Mutations in an antibody Fv directed at a Burkholderiaceae antitoxin domain

The surface covered by the binder is made of helices and adjoining loops, and it mixes acidic, basic and aromatic side chains. It belongs to an Antitoxin Xre/MbcA/ParS-like toxin-binding domain-containing protein from Burkholderiaceae. All structures and binding outcomes described here are computed rather than measured.

Target sequence: MTSSDVNPLDTLASDACDLYTALQDTGHRAMDALRAMDPEVVEELLATFESEDRAAGWLISRTIGFGGHSALDLLAQRKREQVMDVIHHLRYGFCA

Starting Fv: VH: EVQLQQSGAELVKPGASVKLSCTASGFTITDDFMHWVKQRPEQGLEWIGRIDAKDGDTKYDPKFQGKATITADTSSNTAYLQLSSLTSEDTAVYYCARLKGDVYWGQGTTLTVSS VL: DIVLTQSQKFMSTSVGDRVSVTCKASQNIRKFLAWYQQKPGQSPKALIYSASSRFSGVPDRFTGSGSGTDFTLTISNVQSEDLAEYFCQQDKSALRTFGGGTKLEIK

Predicted starting complex, target first:
Amino acid sequence: MTSSDVNPLDTLASDACDLYTALQDTGHRAMDALRAMDPEVVEELLATFESEDRAAGWLISRTIGFGGHSALDLLAQRKREQVMDVIHHLRYGFCA
Amino acid sequence: EVQLQQSGAELVKPGASVKLSCTASGFTITDDFMHWVKQRPEQGLEWIGRIDAKDGDTKYDPKFQGKATITADTSSNTAYLQLSSLTSEDTAVYYCARLKGDVYWGQGTTLTVSS
Amino acid sequence: DIVLTQSQKFMSTSVGDRVSVTCKASQNIRKFLAWYQQKPGQSPKALIYSASSRFSGVPDRFTGSGSGTDFTLTISNVQSEDLAEYFCQQDKSALRTFGGGTKLEIK
Repeated sequence: MTSSDVNPLDTLASDACDLYTALQDTGHRAMDALRAMDPEVVEELLATFESEDRAAGWLISRTIGFGGHSALDLLAQRKREQVMDVIHHLRYGFCA
Repeated sequence: EVQLQQSGAELVKPGASVKLSCTASGFTITDDFMHWVKQRPEQGLEWIGRIDAKDGDTKYDPKFQGKATITADTSSNTAYLQLSSLTSEDTAVYYCARLKGDVYWGQGTTLTVSS
Repeated sequence: DIVLTQSQKFMSTSVGDRVSVTCKASQNIRKFLAWYQQKPGQSPKALIYSASSRFSGVPDRFTGSGSGTDFTLTISNVQSEDLAEYFCQQDKSALRTFGGGTKLEIK
């Protein structure tokens, strides 16, 4: 990278891309851990999102239904049924 | 009011292709998957596939791989089913459907493949 | 593929009766089963989702039960307008499949 060619937005965009990639990878690792620990949650996620990538991404995304926390945060806090209720709602589209 | 309005009946010759349409009103086709289902009296209901109109992602039953192509046009709020290399086995009623939340089916499109 | 078997293709009953339509899955699909009603000349209409939950507007005389591999749609106090074909459908897999259907005739 030369000083005459440096665009500060290029560097920031690259940094953001790396962080998005790391976050998505964390979601995939969470899917792998859940597959061993609680395969029913994985079955519900895959039935709902029909994609490993989308399920992984949802796990690490902040959700209004979880007070701005992620589903992964709630699962780590052992709030499994709260997460399962939201997954079921997303699957069938009935919001209470 | 939610409606799925399908294109009219088609009479086509073997070997041709046809493109059936399904226009949504009362919701946006990017809200949920759009599904296509084939119905013949002896064979019942057969799921063909679905599209996620947000990104164009499709899944098909293997029996329809290579036969069916599902597309969507978000600007016209319309999903399409294209069937190629038509044979008499393709004679059926074809439904589009939204199968999440409240369920809606189109009225069906009769396709007749005849010499 | 997940195969759904509705062993009775035809059933005959009378107004006021109680009838049960069965559906057996080739593998464990937990509660990922829906029931549809199709009256002659009409599009399918959803009755039950998640094995036992009724869609809005579906009369409470329609009840779904079961989980895993064995499912039942029960119609109590059968009415003449219940003349229809009834299908089960699974969506545990992205490759959705339907049962073969059960035609209910009302005497």

Numbering is sequential along each chain. Binder residues are labelled heavy or light, and all others belong to the target. In the starting model, light R30 pairs with the helical glutamates E40 and E44, while heavy R50 and light R96 form salt bridges with the loop residue E50. Heavy D52 and D55 pair with R54, and heavy CDR-H3 lies along L90, R91 and Y92. Each mutant is built from, and compared with, the best design so far, called the baseline.

Heavy D52Y, in CDR-H2, leaves predicted target engagement comparable to the baseline. The aspartate's salt bridge with R54 gives way to a tyrosine lying against the same arginine, so an aromatic contact can apparently stand in for the charge pair. CDR-H3 also shifts, with heavy G101 moving its backbone hydrogen bond from Y92 to R91 and heavy K100 losing its bond to the L90 backbone. The mutation is not retained.

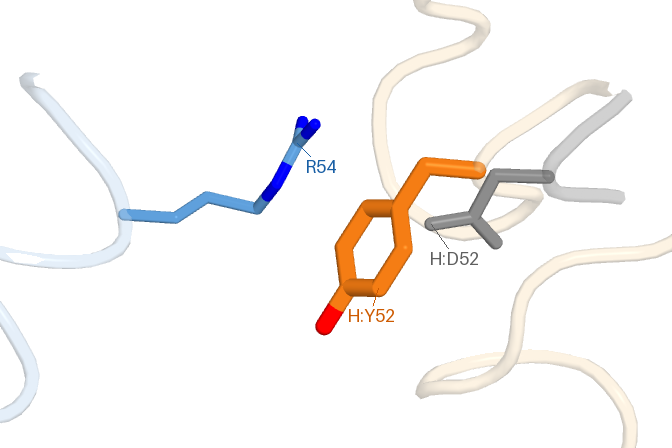
Heavy D52Y beside target R54, with the old side chain in gray, the new one in orange and target residues in blue. Only one of the repeated predictions is pictured each time, with dashes for its possible hydrogen bonds; the text goes by what most predictions agree on, which may be fewer bonds.

The mutant combining heavy G56D, D57W and V103T with light A94P is predicted to be a stronger binder. In CDR-H2, heavy D57 only grazes R54, whereas the tryptophan spreads across E50, S51 and R54, and heavy R50 no longer sits near the like charge of R54. Heavy positions 56 and 103 have no lasting target contact before or after, and light P94 meets E50 as the alanine does. The broad indole ring is the likeliest contributor, though it is not tested alone. All four mutations enter the baseline.

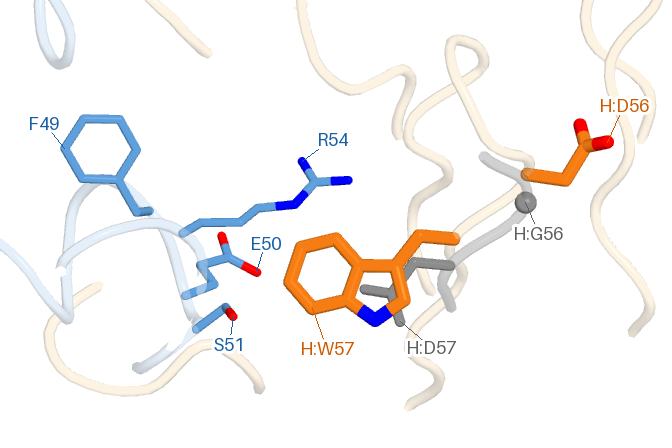
Heavy D57W and G56D, shown with target F49, E50, S51 and R54.

Heavy F33Y and R50Y with light Y49W and P94K make the predicted interaction far weaker, and the complex cannot be modelled reliably. In the baseline, heavy F33, heavy R50 and light P94 all surround E50, while the framework residue light Y49 contacts Y92 and C95. Losing the arginine's salt bridge while reshaping the rest of the E50 site is a plausible cause, but the effects cannot be separated. The baseline stays.

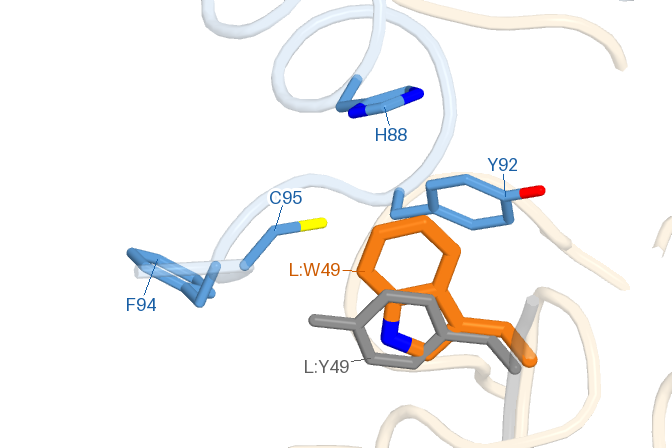
Light Y49W, overlaid on the baseline pose, with target H88, Y92, F94 and C95.

In the mutant carrying heavy K100Q and light P94A, predicted recognition is much poorer, with no dependable binding geometry. The baseline lysine, in CDR-H3, rests against L90 and R91 and hydrogen-bonds to the L90 backbone. Because the starting design docks with alanine at light 94, suspicion falls on the shorter, uncharged glutamine. Neither mutation is kept.

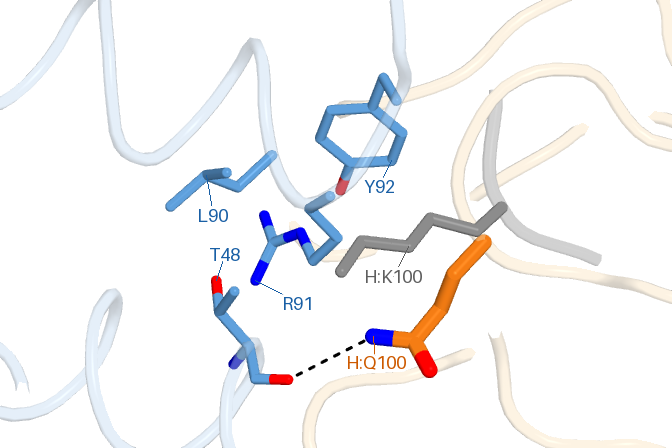
Heavy K100Q among target T48, L90, R91 and Y92.

If heavy K100R and light R96K are made, the Fv is expected to bind about equally well. Heavy R100 hydrogen-bonds to the backbone of T48 instead of L90 and still lies against R91, despite their like charges. Light K96, in CDR-L3, preserves the salt bridge with E50. Both positions seem to tolerate either long basic side chain, and the baseline is unchanged.

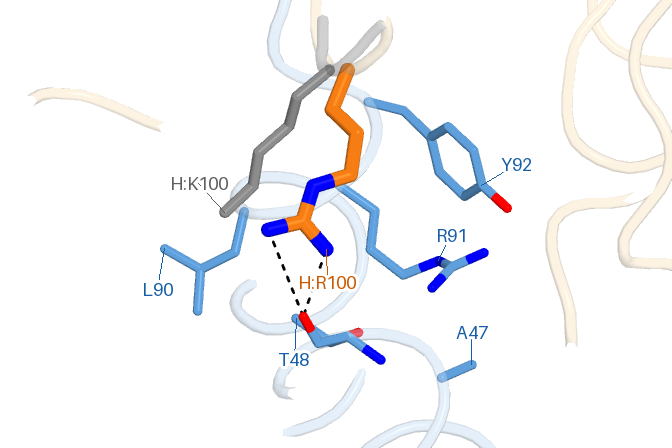
Heavy K100R with target A47, T48, L90, R91 and Y92.

The calculations indicate that heavy D56G, W57D and T103G with light P94A disfavor complex formation. This set largely restores the starting sequence. Heavy D57 forms a salt bridge with R54 but gives up the tryptophan's coverage of E50 and S51, and heavy R50 again comes close to R54. The other mutated positions show no change in contacts, suggesting that a charge pair is worth less here than a wide aromatic surface. The set is discarded.

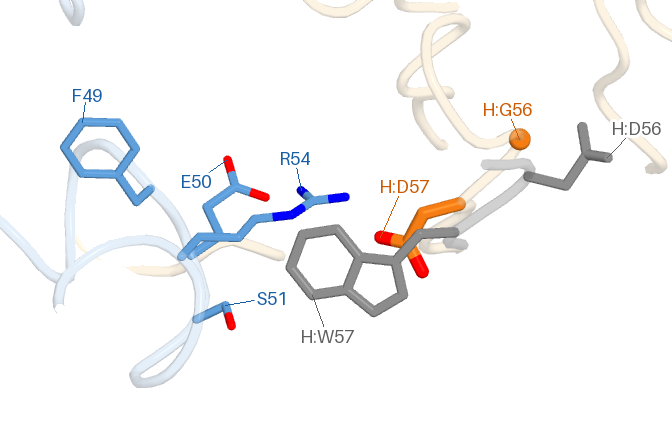
Heavy W57D and D56G near target F49, E50, S51 and R54.

Heavy R50F with D52W sharply reduces predicted engagement, leaving the Fv without a credible placement. The pair replaces the salt bridges to E50 and R54 with bulky rings. Since tyrosine is tolerated at heavy 52, loss of the arginine is the more likely cause, although tryptophan may also be too large. The baseline stands.

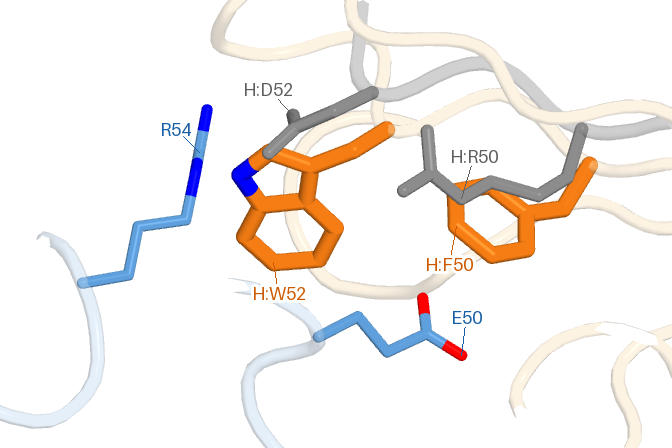
Heavy D52W and R50F facing target E50 and R54.

Light K31N, in CDR-L1, yields a stronger predicted binder. The lysine has no persistent target contact, the asparagine just reaches E44, and light K92 newly settles against E43. These modest changes do not fully explain the gain, which comes despite removing a positive charge near an acidic helix. This mutant becomes the baseline.

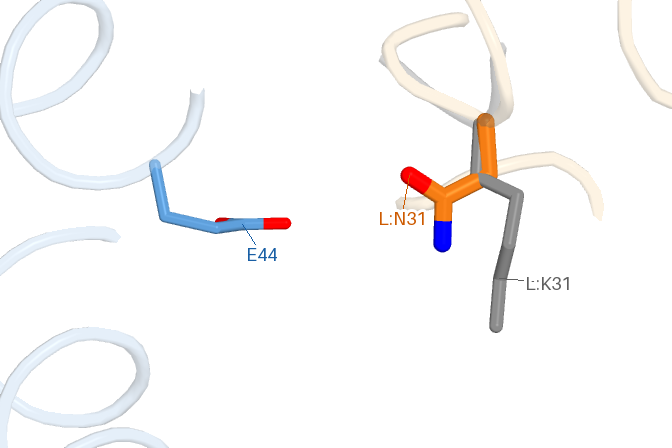
Light K31N next to target E44.

Relative to that baseline, light S56L with K92E makes the modelled interaction much weaker, and no trustworthy complex emerges. Light S56, in CDR-L2, has only a marginal contact with A96. Light K92, in CDR-L3, lies against E43, so a glutamate there would face a like charge on an already acidic helix. Repulsion is a reasonable inference, though the leucine is not excluded. Both mutations are dropped.

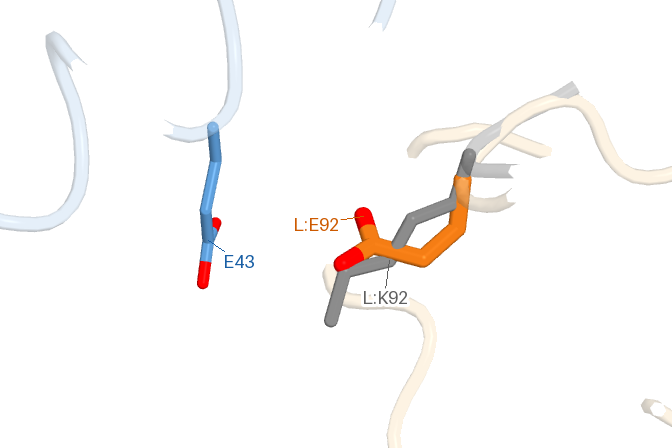
Light K92E, overlaid on the baseline pose, beside target E43.

With heavy D52Y and D102M, predicted recognition improves. The tyrosine gives up the R54 salt bridge for a faint contact, and the methionine, in CDR-H3, loses the aspartate's marginal contacts with C95 and A96. The gains appear around Y92, where heavy L99 and light F55 now meet the residue and heavy T103 hydrogen-bonds to its backbone, although light S50 loses a hydrogen bond to it. Heavy D52Y alone is neutral on the starting design, so the methionine may act indirectly by resettling the loop, but it is not isolated. Both mutations are carried forward.

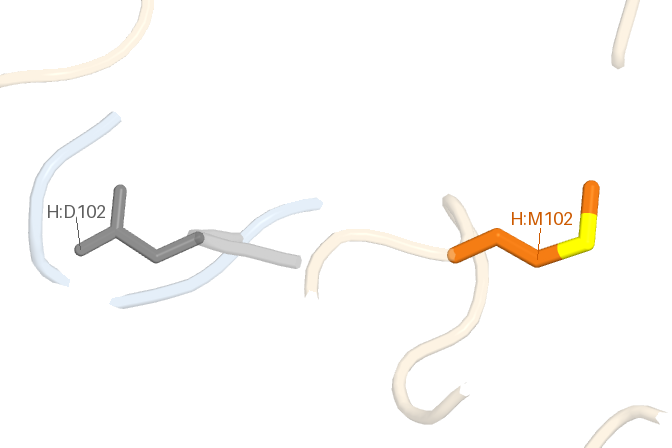
Heavy D102M, with the earlier binder overlaid on the new pose and no target residue near enough to draw.

If heavy T28S, heavy K54E and light S50V are introduced, the Fv is expected to bind better. Neither heavy position makes a sustained target contact before or after. In CDR-L2, the serine only skims H88 and Y92, whereas valine sits against both, as might be expected of a small hydrophobic group beside two rings. Heavy K59 also gains a salt bridge with E50. Valine offers the most direct explanation, but the gain belongs to the set, which joins the baseline.

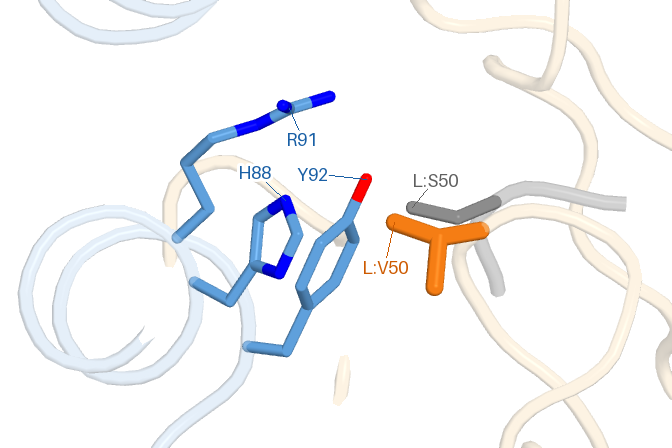
Light S50V with target H88, R91 and Y92.

Heavy W57D with T103A is calculated to strongly disfavor complex formation. The aspartate again trades broad coverage for a salt bridge with R54, and heavy R50 again approaches that arginine. Heavy K59 and light P94 lose their hold on E50. In CDR-H3, alanine scarcely reaches Y92, and the threonine's hydrogen bond to that backbone is gone. Two separate parts of the interface thus appear to loosen together, and the baseline is retained.

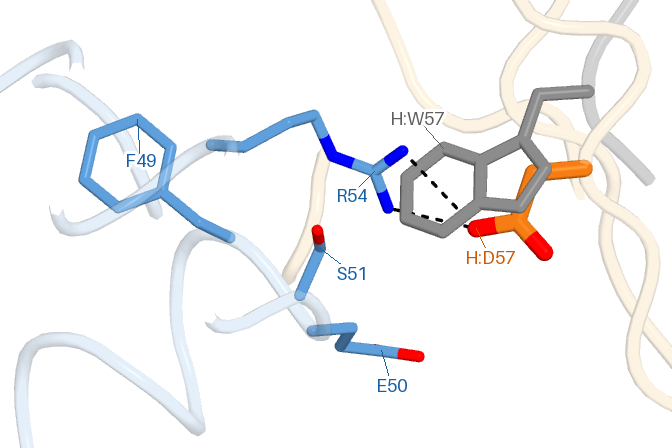
Heavy W57D against target F49, E50, S51 and R54.

Heavy D32V, R50S and G101D with light F32H greatly reduce predicted engagement, and the binding geometry becomes uncertain. Heavy D32 only brushes L90, but the other changes affect the heavy R50 salt bridge with E50, the heavy G101 backbone bond with R91, and the light F32 ring that covers E43, E44, A47 and R91. Any of these could account for the loss. None is adopted.

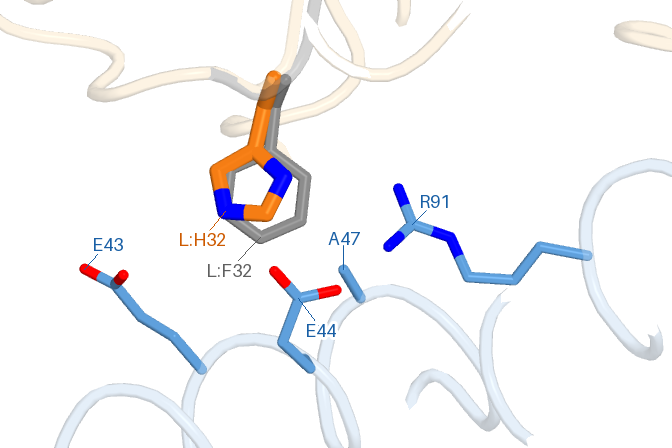
Light F32H, overlaid on the baseline pose, with target E43, E44, A47 and R91.

Light F32W alone gives a far weaker predicted binder. The tryptophan, in CDR-L1, still covers E43, E44 and A47 and adds a hydrogen bond to E44, but it loses R91. Light K92 no longer forms a salt bridge with E43, and heavy K59 releases E50. The larger ring probably shifts the fit across the interface, at a cost the new hydrogen bond does not repay. Phenylalanine stays.

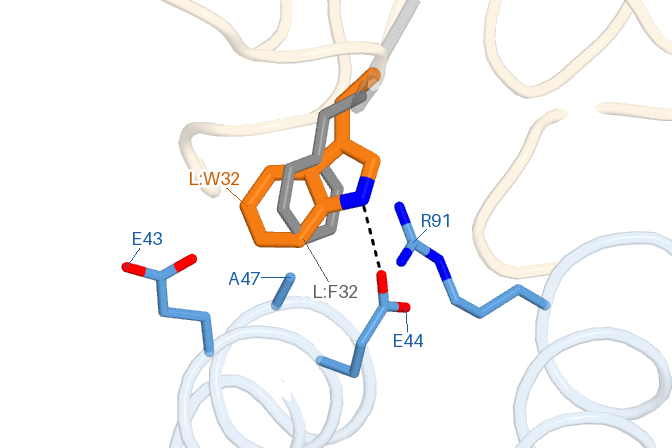
Light F32W among target E43, E44, A47 and R91.

Heavy W57H with light R30Y and K92H makes the predicted interaction far weaker, with no reliably placed complex. The light mutations remove the basic side chains that pair with E40, E43 and E44, while histidine at heavy 57 offers a smaller ring to E50, S51 and R54. Lost charge complementarity and lost surface may both contribute. The baseline is unchanged.

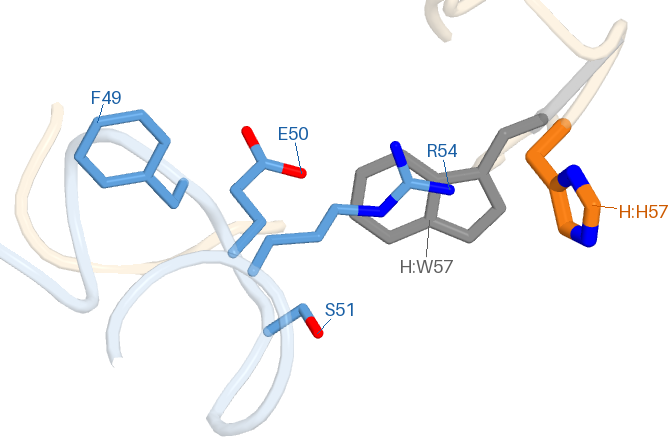
Heavy W57H, overlaid on the baseline pose, with target F49, E50, S51 and R54.

In the heavy F33L and G101F mutant, predicted recognition is poorer. Leucine, in CDR-H1, keeps little of the phenylalanine's contact with E50. Heavy F101 preserves the backbone hydrogen bond with R91 and adds side-chain contact with R91 and Y92, while heavy K100 reaches F49. These additions may fail to offset the looser E50 site, or the new ring may itself strain CDR-H3. Neither mutation is kept.

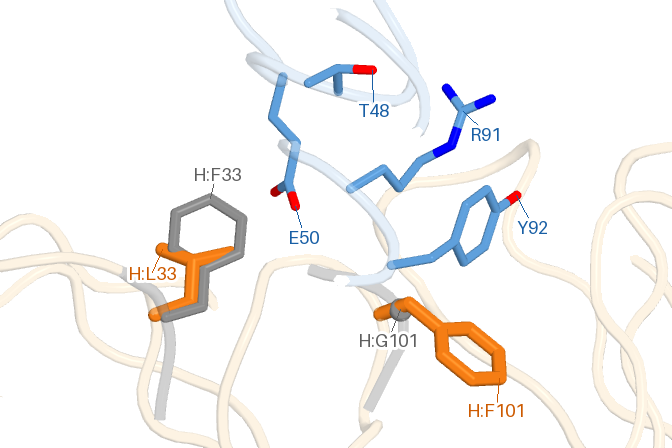
Heavy G101F and F33L with target T48, E50, R91 and Y92.

The best design overall carries heavy T28S, D52Y, K54E, G56D, D57W, D102M and V103T, with light K31N, S50V and A94P. It is predicted to bind far better than the starting Fv, and its interface is modelled with confidence.

Final Fv: VH: EVQLQQSGAELVKPGASVKLSCTASGFSITDDFMHWVKQRPEQGLEWIGRIYAEDDWTKYDPKFQGKATITADTSSNTAYLQLSSLTSEDTAVYYCARLKGMTYWGQGTTLTVSS VL: DIVLTQSQKFMSTSVGDRVSVTCKASQNIRNFLAWYQQKPGQSPKALIYVASSRFSGVPDRFTGSGSGTDFTLTISNVQSEDLAEYFCQQDKSPLRTFGGGTKLEIK

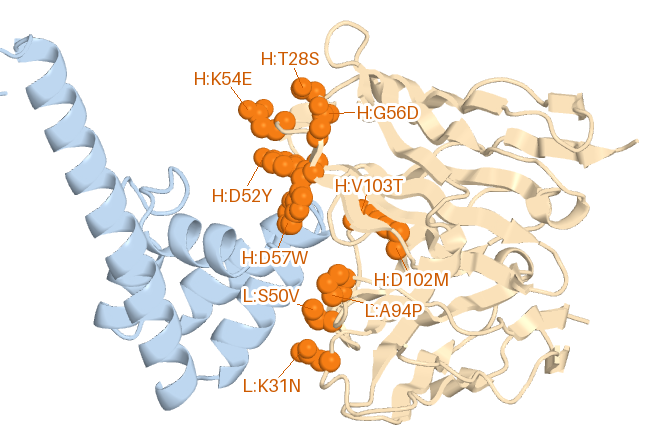
The final complex, with the target in pale blue, the binder in pale orange and side chains that differ from the start as orange spheres.

The predictions favor a binder that meets the target's glutamates with positive charge. E50 is held by heavy R50, heavy K59 and light R96, where lysine also appears acceptable, with heavy F33 and light P94 alongside. Light R30 and K92 serve the E40, E43 and E44 patch. Beside these charges, the models prefer well-fitted rings: tryptophan at heavy 57 across E50, S51 and R54, and phenylalanine at light 32 between the acidic helix and R91. R54 keeps an acidic partner in heavy D55 but does not seem to need one at heavy 52.

Around H88, R91 and Y92, the favored arrangement combines hydrophobic contact from light V50, light Y49, light F55 and heavy L99 with a long basic residue at heavy 100 and hydrogen bonds from heavy G101, heavy T103 and light D91. The predictions argue against tryptophan at light 32. Less certainly, because these changes are tested only in combination, they also argue against replacing heavy R50, shrinking heavy W57, neutralizing heavy K100, and removing or reversing the positive charges that face the acidic helix.